# Substitutions in a minibinder against a YorD domain-containing protein

A tyrosine on a β-strand, just ahead of a loop rich in acidic residues, marks the site examined here on the bacteriophage SP-beta YorD domain-containing protein from Bacillus cereus. The site also includes a helix near the end of the target sequence, which may represent only one domain of the protein. The binder was a 94-residue minibinder.

Target sequence: MRIYILVRDDIVVAYSEDIYLDGSIEMYIEEIPNDLIDGYYKLINGEIVIDEILKEEILNSQKPPVLDEPKPNEVDVLKQQNAFLTKQVAELNLSNKVLAQQQASLLKILAEKGIL

Starting binder sequence: SLGEPIQALEITPKVKDDDGNEFELLLNVNVYLPKPNTFTILIDVYDADDPDGEPVTVTVNFPSPSQELLLDLQVQAIEKAIKKGKEEVIRRRQ

A model of the two together, with the target as the first chain:
């Protein structure tokens, strides 16, 4: 199947099956990996390869903190899980604000281009 | 499968056919978060006079972007979706 892959510093940072992305590379592959854009695929010598060190770093950074064994009581475990979930909710709300500000910037650019 | 979009924008750009006649497209520009750290821009392009017709659909997939990269990808996707959708609507009207 044909895809257009955008690469920065050898890392796959976007793809489209439908449109040519400016600066992208046209490739033909049998199947698009479901984790292609998870940040650890690189384009090396015309081939898409996994950087296993980078993959491990990225996957570890996405895990919630694990309470190691010493065995806190259940109340302490729940408090720490609640704190982690509260942080995740706060980070999502901040991302929504940034996306709303970015949509305003997008509308400004589209107006300047005469698309609106 | 994609869930609810985290951003949605509807625009109606005016375009011209080969004879210079103006018509409108209808673009539904959506951004989805189908997985943690995976973003999908999905644009459905319709003839504004036939919004129940089959859309021309374009997609772009990327990880959690910088603000600049997201903006650049959205602008490119919209411009190229307009071109692709315009060409298909012109073809259907012939």
């Amino acid at each position: 199947m044909r895809i257009y892959i955008l690469v920065r510093d050898d890392i796959v940072v976007a793809y489209s099956e439908d449109i040519y992305l400016d600066g992208s590379i046209e490739m033909y592959i049998e199947e698009i990996p479901n984790d292609l854009i998870d940040g650890y695929y690189k384009l090396i010598n015309g081939e898409i390869v996994i950087d296993e060190i980078l993959k491990e770093e990225i996957l570890n950074s996405q895990k919630p903190p694990v309470l190691d064994e010493p065995k806190p009581n259940e109340v302490d475990v729940l408090k720490q899980q609640n704190a982690f979930l509260t942080k995740q909710v706060a980070e999502l709300n901040l991302s929504n604000k940034v996306l709303a500000q970015q949509q305003a910037s997008l509308l400004k650019i589209l107006a300047e281009k005469g698309i609106l | 499968s994609l869930g609810e979009p985290i951003q949605a924008l509807e625009i109606t750009p005016k375009v011209k056919d080969d004879d210079g006649n103006e018509f409108e497209l209808l673009l539904n520009v959506n951004v989805y978060l189908p997985k943690p750290n995976t973003f999908t821009i999905l644009i459905d392009v319709y003839d504004a006079d036939d919004p129940d017709g089959e859309p021309v659909t374009v997609t772009v997939n990327f990880p959690s972007p910088s603000q600049e990269l997201l903006l650049d990808l959205q602008v490119q996707a919209i411009e190229k979706a307009i071109k692709k959708g315009k060409e298909e609507v012109i073809r259907r009207r012939q």

Every structure and binding outcome below came from a prediction of the interface, and none from measurement. Each variant was made from the incumbent, the best design up to that point, and compared with it.

## The target strand and the binder helix

The Asn61 to His change was predicted to help binding. In the binder's fifth strand, Asn61 had formed a backbone-to-backbone hydrogen bond with target Tyr15 and packed against it. Histidine kept both contacts and added a hydrogen bond to target Glu17. Its ring can both pack and donate a hydrogen bond, which plausibly suited a spot between an aromatic and an acidic residue. This variant became the incumbent.

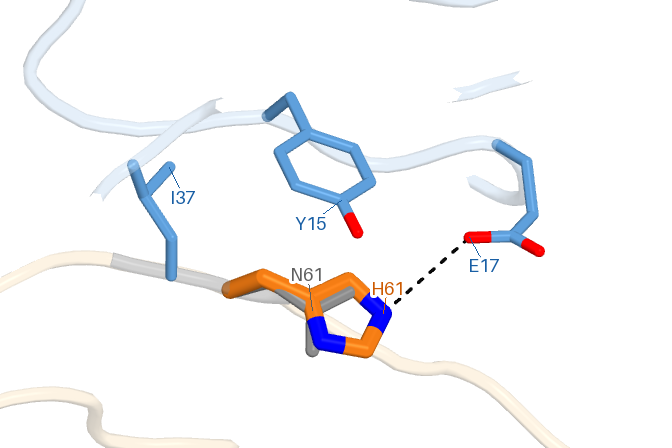
Asn61 to His beside target Tyr15, Glu17 and Ile37, with the old side chain in gray, the new one in orange and target residues in blue. These views use one predicted model apiece and draw its polar contacts as dashes; the discussion ignores those that don't recur across predictions.

For Leu69 to Ile, the computed effect on binding was neutral. Leu69, in the binder helix, only grazed target Leu6 and Arg8, and isoleucine grazed Arg8 alone. Exchanging similar hydrophobic side chains probably mattered little with so little contact at stake, and leucine was kept.

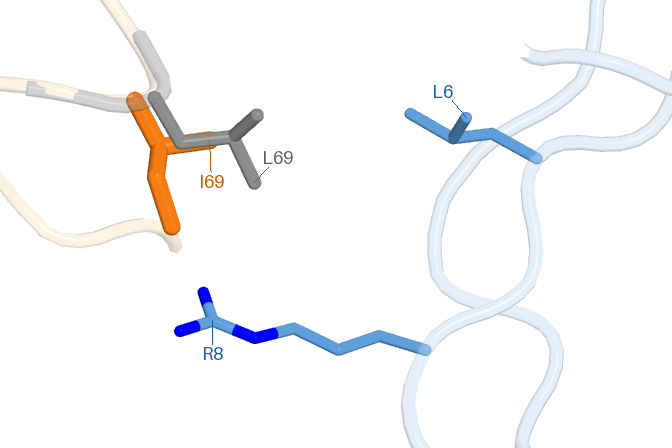
Leu69 to Ile with target Leu6 and Arg8.

Modelled binding after Leu69 to Tyr remained comparable. The larger side chain replaced leucine's glancing contacts with packing against target Leu6 and a hydrogen bond to the backbone of target Val13. These additions brought no evident advantage, for reasons the contacts did not reveal, and the substitution was not adopted.

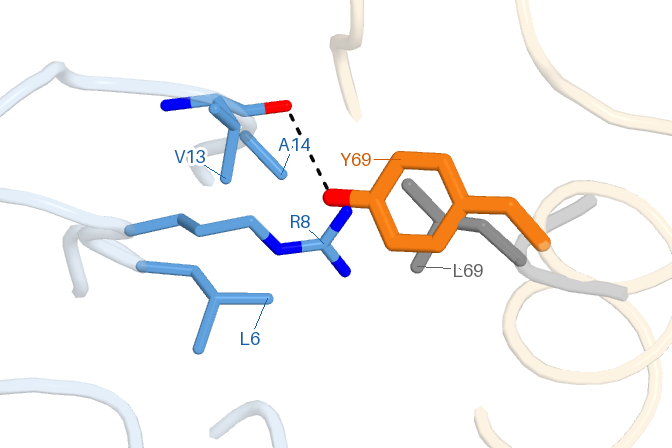
Leu69 to Tyr with target Leu6, Arg8, Val13 and Ala14.

With Glu79 to Pro in place, predicted binding fell. Glu79, in the binder helix, had packed against target Lys113 and formed a salt bridge with it, whereas proline lay against target Leu116. The pose shifted, and binder Ile6 and Gln7 left target Leu99, the former for Lys97 and Ala100 and the latter for Ala104. Proline removes the charge and tends to distort helices, so either effect could have contributed. Glutamate was retained.

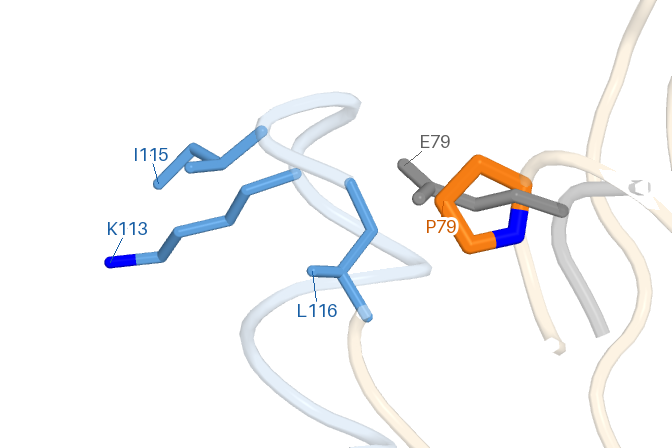
Glu79 to Pro with target Lys113, Ile115 and Leu116.

The modelled interaction suffered severely in the Lys80 to Leu variant, which was discarded. From the binder helix, Lys80 had packed against target Ile19, hydrogen-bonded to the backbone of Tyr20 and formed a salt bridge with Asp22. With leucine, the complex could not be modelled with confidence. Leucine can mimic lysine's hydrocarbon stem but not its charged tip, suggesting that this acidic loop favored the polar contacts.

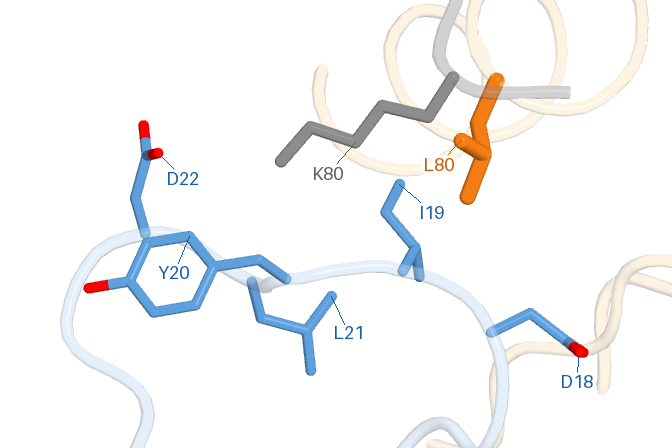
Lys80 to Leu with the target loop from Asp18 to Asp22.

## Contacts spanning the target's strand, loop and helix

With His61 to Tyr, Gln74 to Leu and Gln76 to Trp together, the binder was expected to bind far less tightly. In the incumbent, His61 engaged target Tyr15 and Glu17, Gln74 lay against target Leu106, and Gln76 packed on target Asp22 and hydrogen-bonded to its backbone. No reliable pose emerged for the variant. Bulky tryptophan may have fitted poorly beside the acidic loop, but no single substitution could be held responsible, and none was kept.

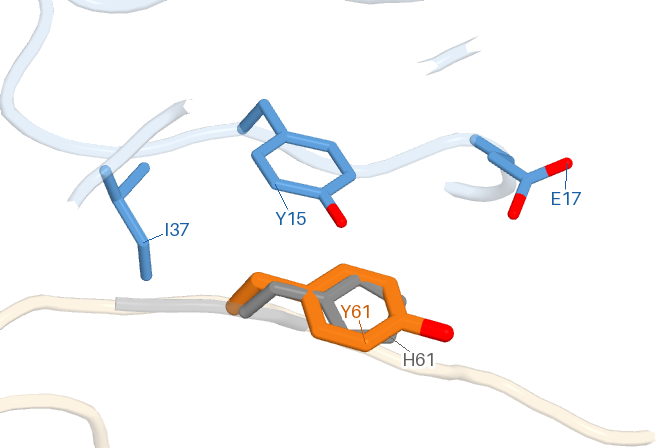
His61 to Tyr with target Tyr15, Glu17 and Ile37.

The combination of Pro13 to Phe, Phe62 to Arg and Val75 to Asn was predicted to hurt binding greatly. Binder Pro13 had only brushed target Ile115, but Phe62 had rested on target Ala14, and Val75 on target Ile109 and Lys113. The variant's placement on the target was uncertain. Putting charged or polar groups at two hydrophobic contacts was a likely cause, although the individual effects were not separated. The incumbent stood.

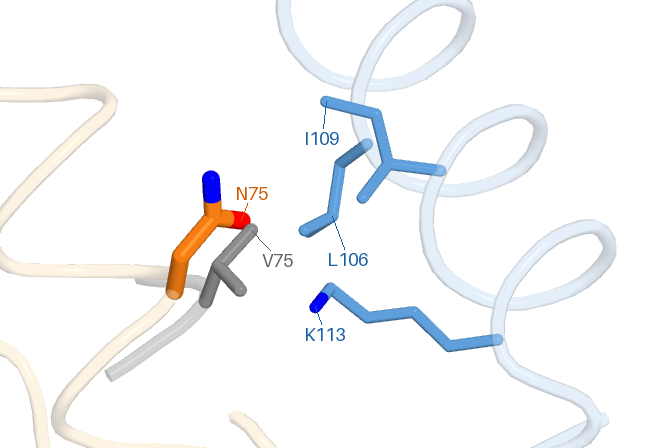
Val75 to Asn, with the variant superimposed on the earlier design's pose, beside target Leu106, Ile109 and Lys113.

For Gln7 to Trp, the binding prediction was neutral. Gln7, in the binder's first strand, had packed against target Leu99 and hydrogen-bonded to its backbone. Tryptophan instead hydrogen-bonded to target Gln103 and packed against Gln103 and Leu106, while binder Ala8 lost its backbone hydrogen bond to Gln103. Gains and losses along the target helix appeared to balance, and glutamine stayed.

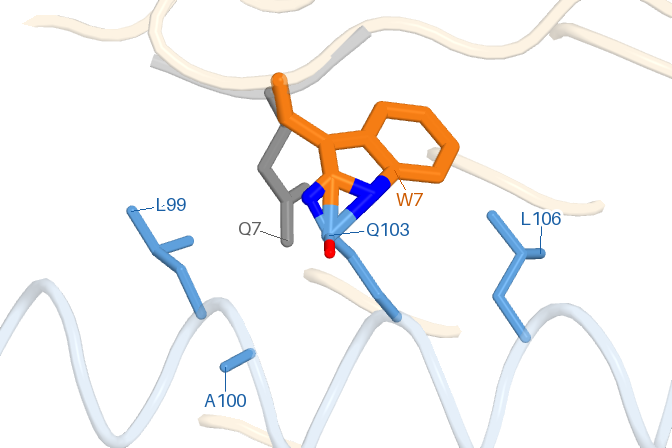
Gln7 to Trp with target Leu99, Ala100, Gln103 and Leu106.

## The acidic loop and the adjoining strand

Computed binding after Lys84 to Glu deteriorated. Lys84, in the binder helix, had donated a hydrogen bond to the backbone of target Asp18, a residue that glutamate scarcely reached. Binder Lys80 also lost its hydrogen bond to target Tyr20 and its salt bridge with Asp22. A carboxylate cannot normally donate such a bond and was probably repelled by the acidic loop, so lysine was retained.

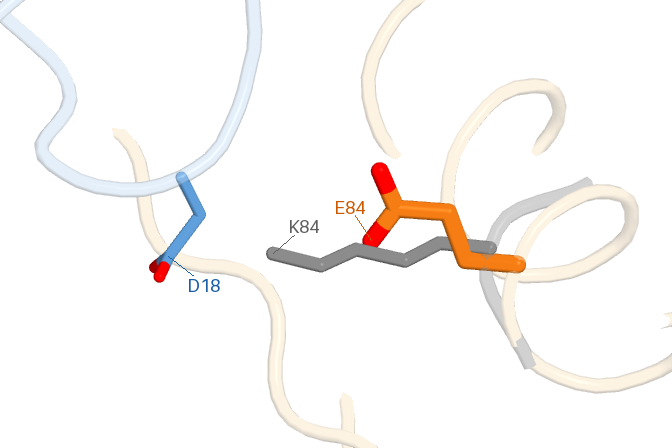
Lys84 to Glu with target Asp18.

With Pro63 to Lys in place, predicted binding rose markedly. Pro63, in the binder's fifth strand, had packed against target Val13 and Ile37. Lysine packed against target Val13 and Gly39 and formed a new backbone-to-backbone hydrogen bond with Val13. Proline lacks an amide hydrogen, so replacing it probably allowed the pairing of binder and target strands to extend. The gain may therefore have owed more to the backbone than to lysine's charge, although no other residue was tried here. This variant became the incumbent.

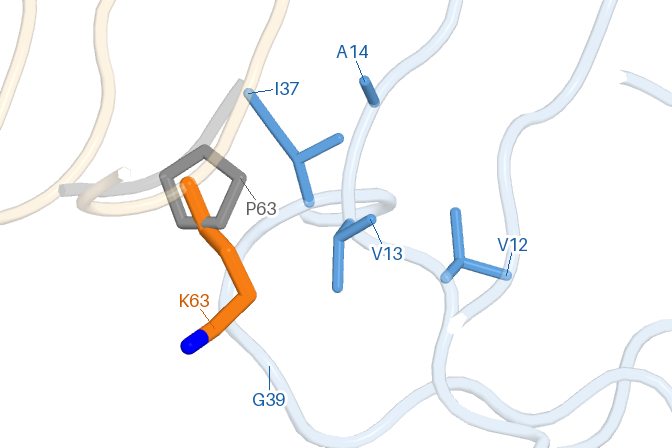
Pro63 to Lys with target Val12, Val13, Ala14, Ile37 and Gly39.

The predicted interaction suffered heavily in the Gln76 to Arg variant. Glutamine had packed against target Asp22 and hydrogen-bonded to its backbone, whereas arginine formed a salt bridge with Asp22 and a hydrogen bond to the backbone of target Tyr20. Binder Lys80 lost those same two interactions, and binder Lys84 lost its bond to target Asp18. The larger side chain seemed to displace an existing network, illustrating that added positive charge need not help at an acidic surface. Glutamine was kept.

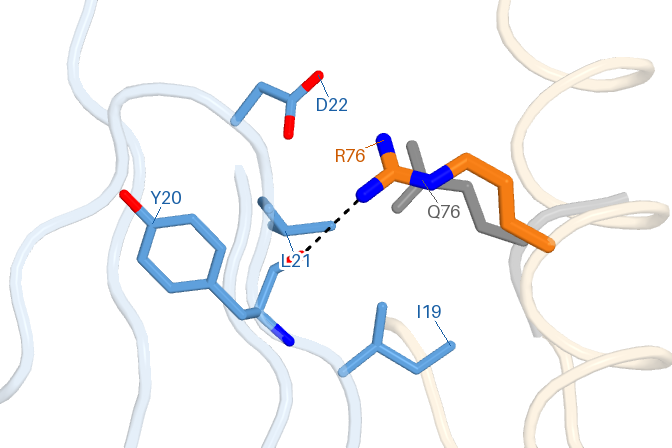
Gln76 to Arg with target Ile19, Tyr20, Leu21 and Asp22.

## The target helix and the binder's periphery

With Leu70 to Met, the binder was expected to bind about as tightly as before. At this position in the binder helix, both side chains packed against target Gln102. The more flexible methionine apparently supplied an equivalent contact, and the incumbent was unchanged.

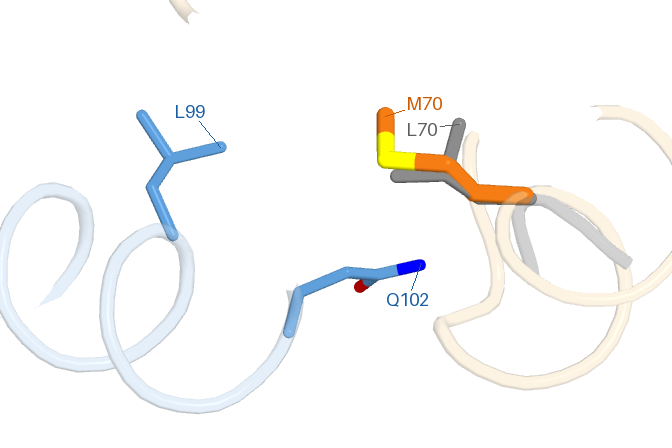
Leu70 to Met with target Leu99 and Gln102.

The Thr12 to Lys change was neutral for predicted binding and was not adopted. Neither residue made a persistent contact with the target from this binder loop, so the added charge presumably had no partner.

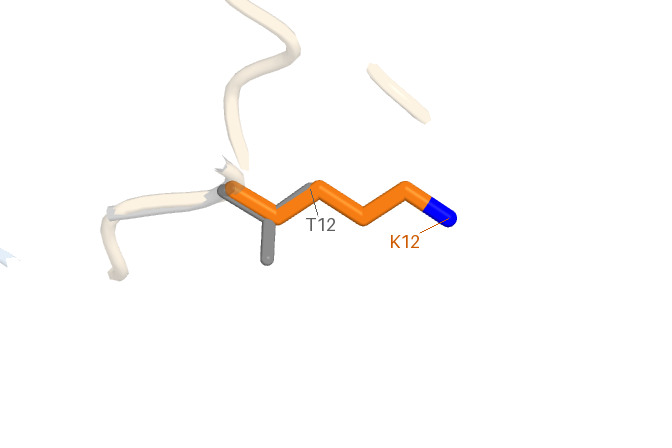
Thr12 to Lys, with no target residue near enough to be drawn.

For Glu10 to Gln, the computed outcome was also neutral. This position in the binder's first strand lacked a stable target contact before and after, which probably explained why removing its charge made little difference. Glutamate remained.

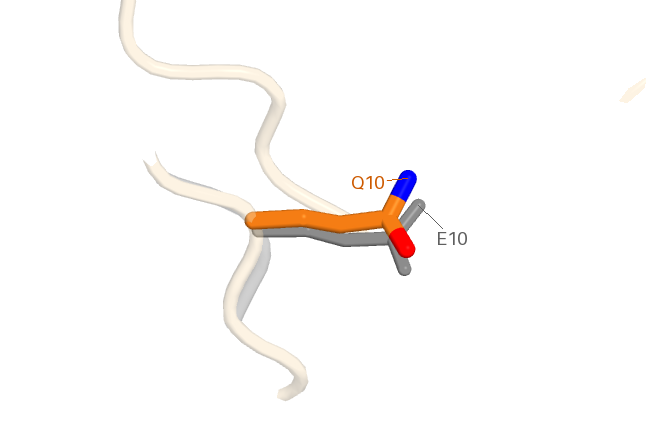
Glu10 to Gln, with no target residue within drawing range.

Modelled binding after Leu70 to Gln remained comparable. Packing against target Gln102 gave way to a hydrogen bond with the same residue. A glutamine on the target offers both a hydrocarbon stem and a polar amide, which may explain why leucine, methionine and glutamine were all tolerated opposite it. Leucine stayed in the incumbent.

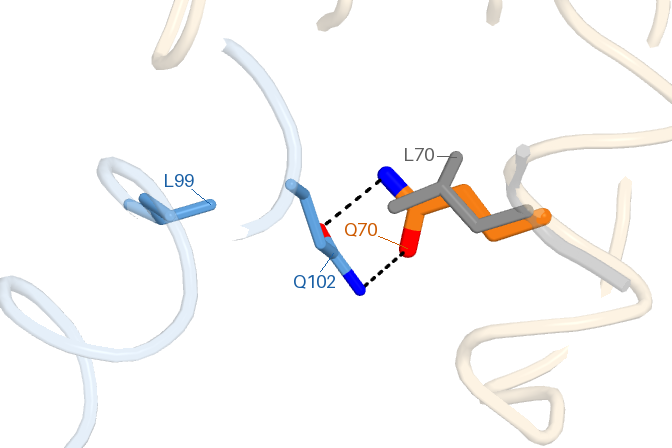
Leu70 to Gln with target Leu99 and Gln102.

## The target's loops and helix face

With Thr59 to Phe, Val75 to Ile and Lys80 to Glu in place, predicted binding fell. Phe59 preserved the binder strand's backbone hydrogen bonds to target Ser16 and Asp18, although binder Val58 lost its packing against Asp18. Ile75 kept valine's contact with target Ile109 but not with Lys113. Glu80 still lay against target Ile19 but lacked lysine's bonds to Tyr20 and Asp22. The charge reversal was a plausible contributor, given the result with leucine at position 80, but it was not isolated. None of the three was carried forward.

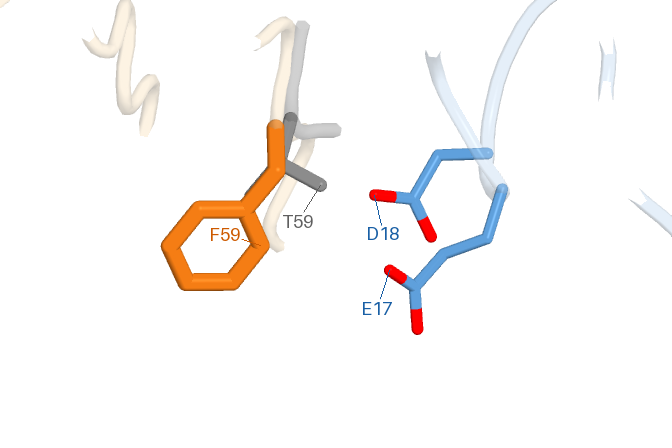
Thr59 to Phe with target Glu17 and Asp18.

The modelled interaction suffered in the Lys35 to Glu variant. From a binder loop, Lys35 had hydrogen-bonded to the backbone of target Asn34 and formed a salt bridge with Asp38. Glutamate lost both and placed a negative charge near Asp38, and binder Gln67 also lost its packing against target Gln102. Turning attraction into repulsion was the likely explanation, and lysine was retained.

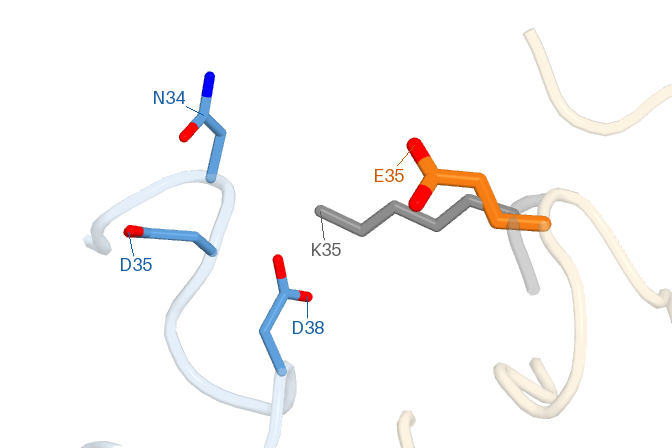
Lys35 to Glu with target Asn34, Asp35 and Asp38.

With Phe39 to Tyr, Ser64 to Gly and Leu70 to Met together, the binder was expected to bind more tightly. Position 39, in the binder's fourth strand, only skimmed target Ile37 with either ring, and loop position 64 had no lasting target contact before or after. Met70 added packing against target Leu99 to the existing Gln102 contact, and binder Leu69 now packed against target Val13. Because Leu70 to Met had been neutral alone, the gain could not be credited to it. A subtle adjustment of the binder's conformation was possible, but the contacts did not establish the cause. All three substitutions entered the incumbent.

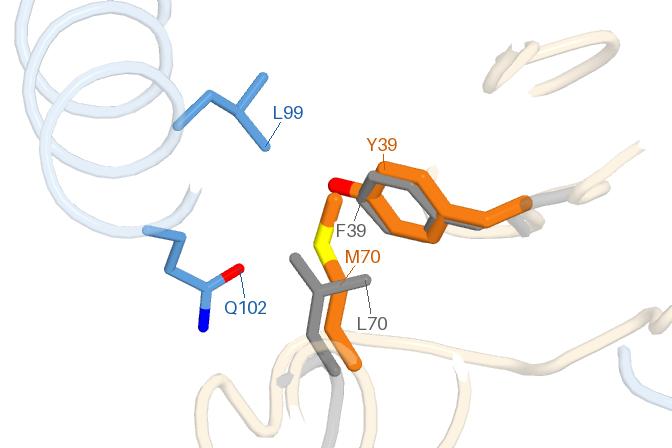
Leu70 to Met and Phe39 to Tyr, with target Leu99 and Gln102.

The Gln67 to Asn change was predicted to be neutral for binding. In the binder helix, the shorter amide kept the backbone hydrogen bond and packing with target Gln102 but no longer reached Val98. That contact appeared dispensable, and the incumbent kept glutamine.

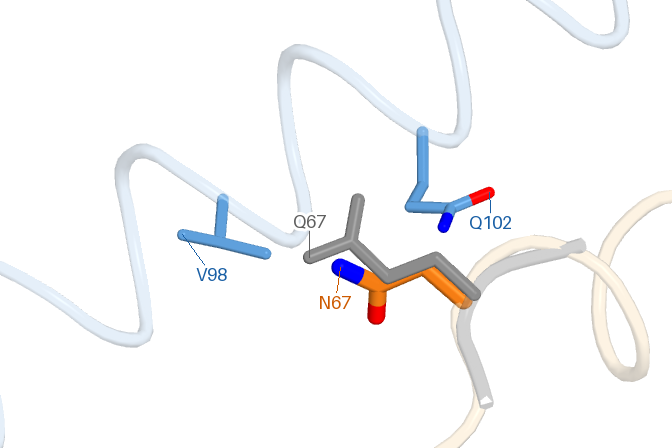
Gln67 to Asn with target Val98 and Gln102.

## The assembled interface

The best design overall carried Phe39 to Tyr, Asn61 to His, Pro63 to Lys, Ser64 to Gly and Leu70 to Met. Its interface was modelled with confidence, and it was predicted to bind far better than the starting design.

Final binder sequence: SLGEPIQALEITPKVKDDDGNEFELLLNVNVYLPKPNTYTILIDVYDADDPDGEPVTVTVHFKGPSQELMLDLQVQAIEKAIKKGKEEVIRRRQ

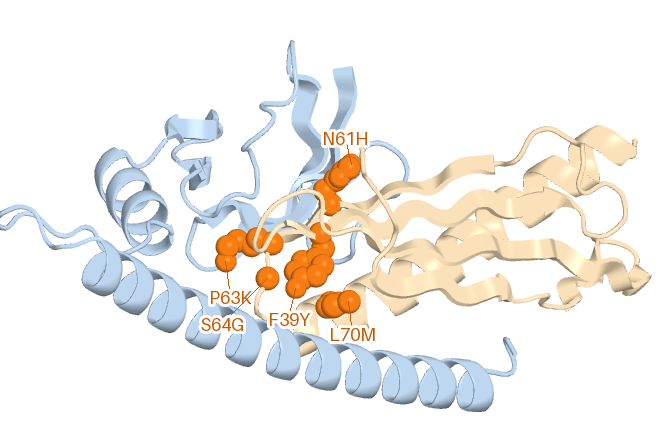
The whole final complex, with the target in pale blue, the binder in pale orange and side chains that differ from the start as orange spheres.

Along the target strand, the predictions favored continuous backbone hydrogen bonding, from binder position 59 to target Ser16 and Asp18, from 61 to Tyr15, and from 63 to Val13. Position 63 did better with lysine than proline, probably because of its free backbone amide. Histidine was preferred to asparagine at 61 and packed against target Tyr15, although its bond to Glu17 did not persist in the final model.

At the target's acidic loops, the predictions favored lysines at binder positions 35, 80 and 84, facing target Asp38, Asp22 and the Asp18 backbone, respectively, with neutral glutamine at 76. Binder Glu79 supplied the opposite charge for target Lys113. The favored designs also kept hydrophobic residues at binder positions 58, 60 and 62 against target Ile19, Leu21 and Ala14, and at 71, 75 and 78 against target Leu106, Ile109 and Leu110, though these were not tested singly. Binder positions 7, 10, 12, 67, 69 and 70 tolerated the single substitutions tried.

The predictions argued against removing or reversing the paired charges, placing proline in the helix at 79 or the pairing strand at 63, and crowding the lysine network with arginine at 76.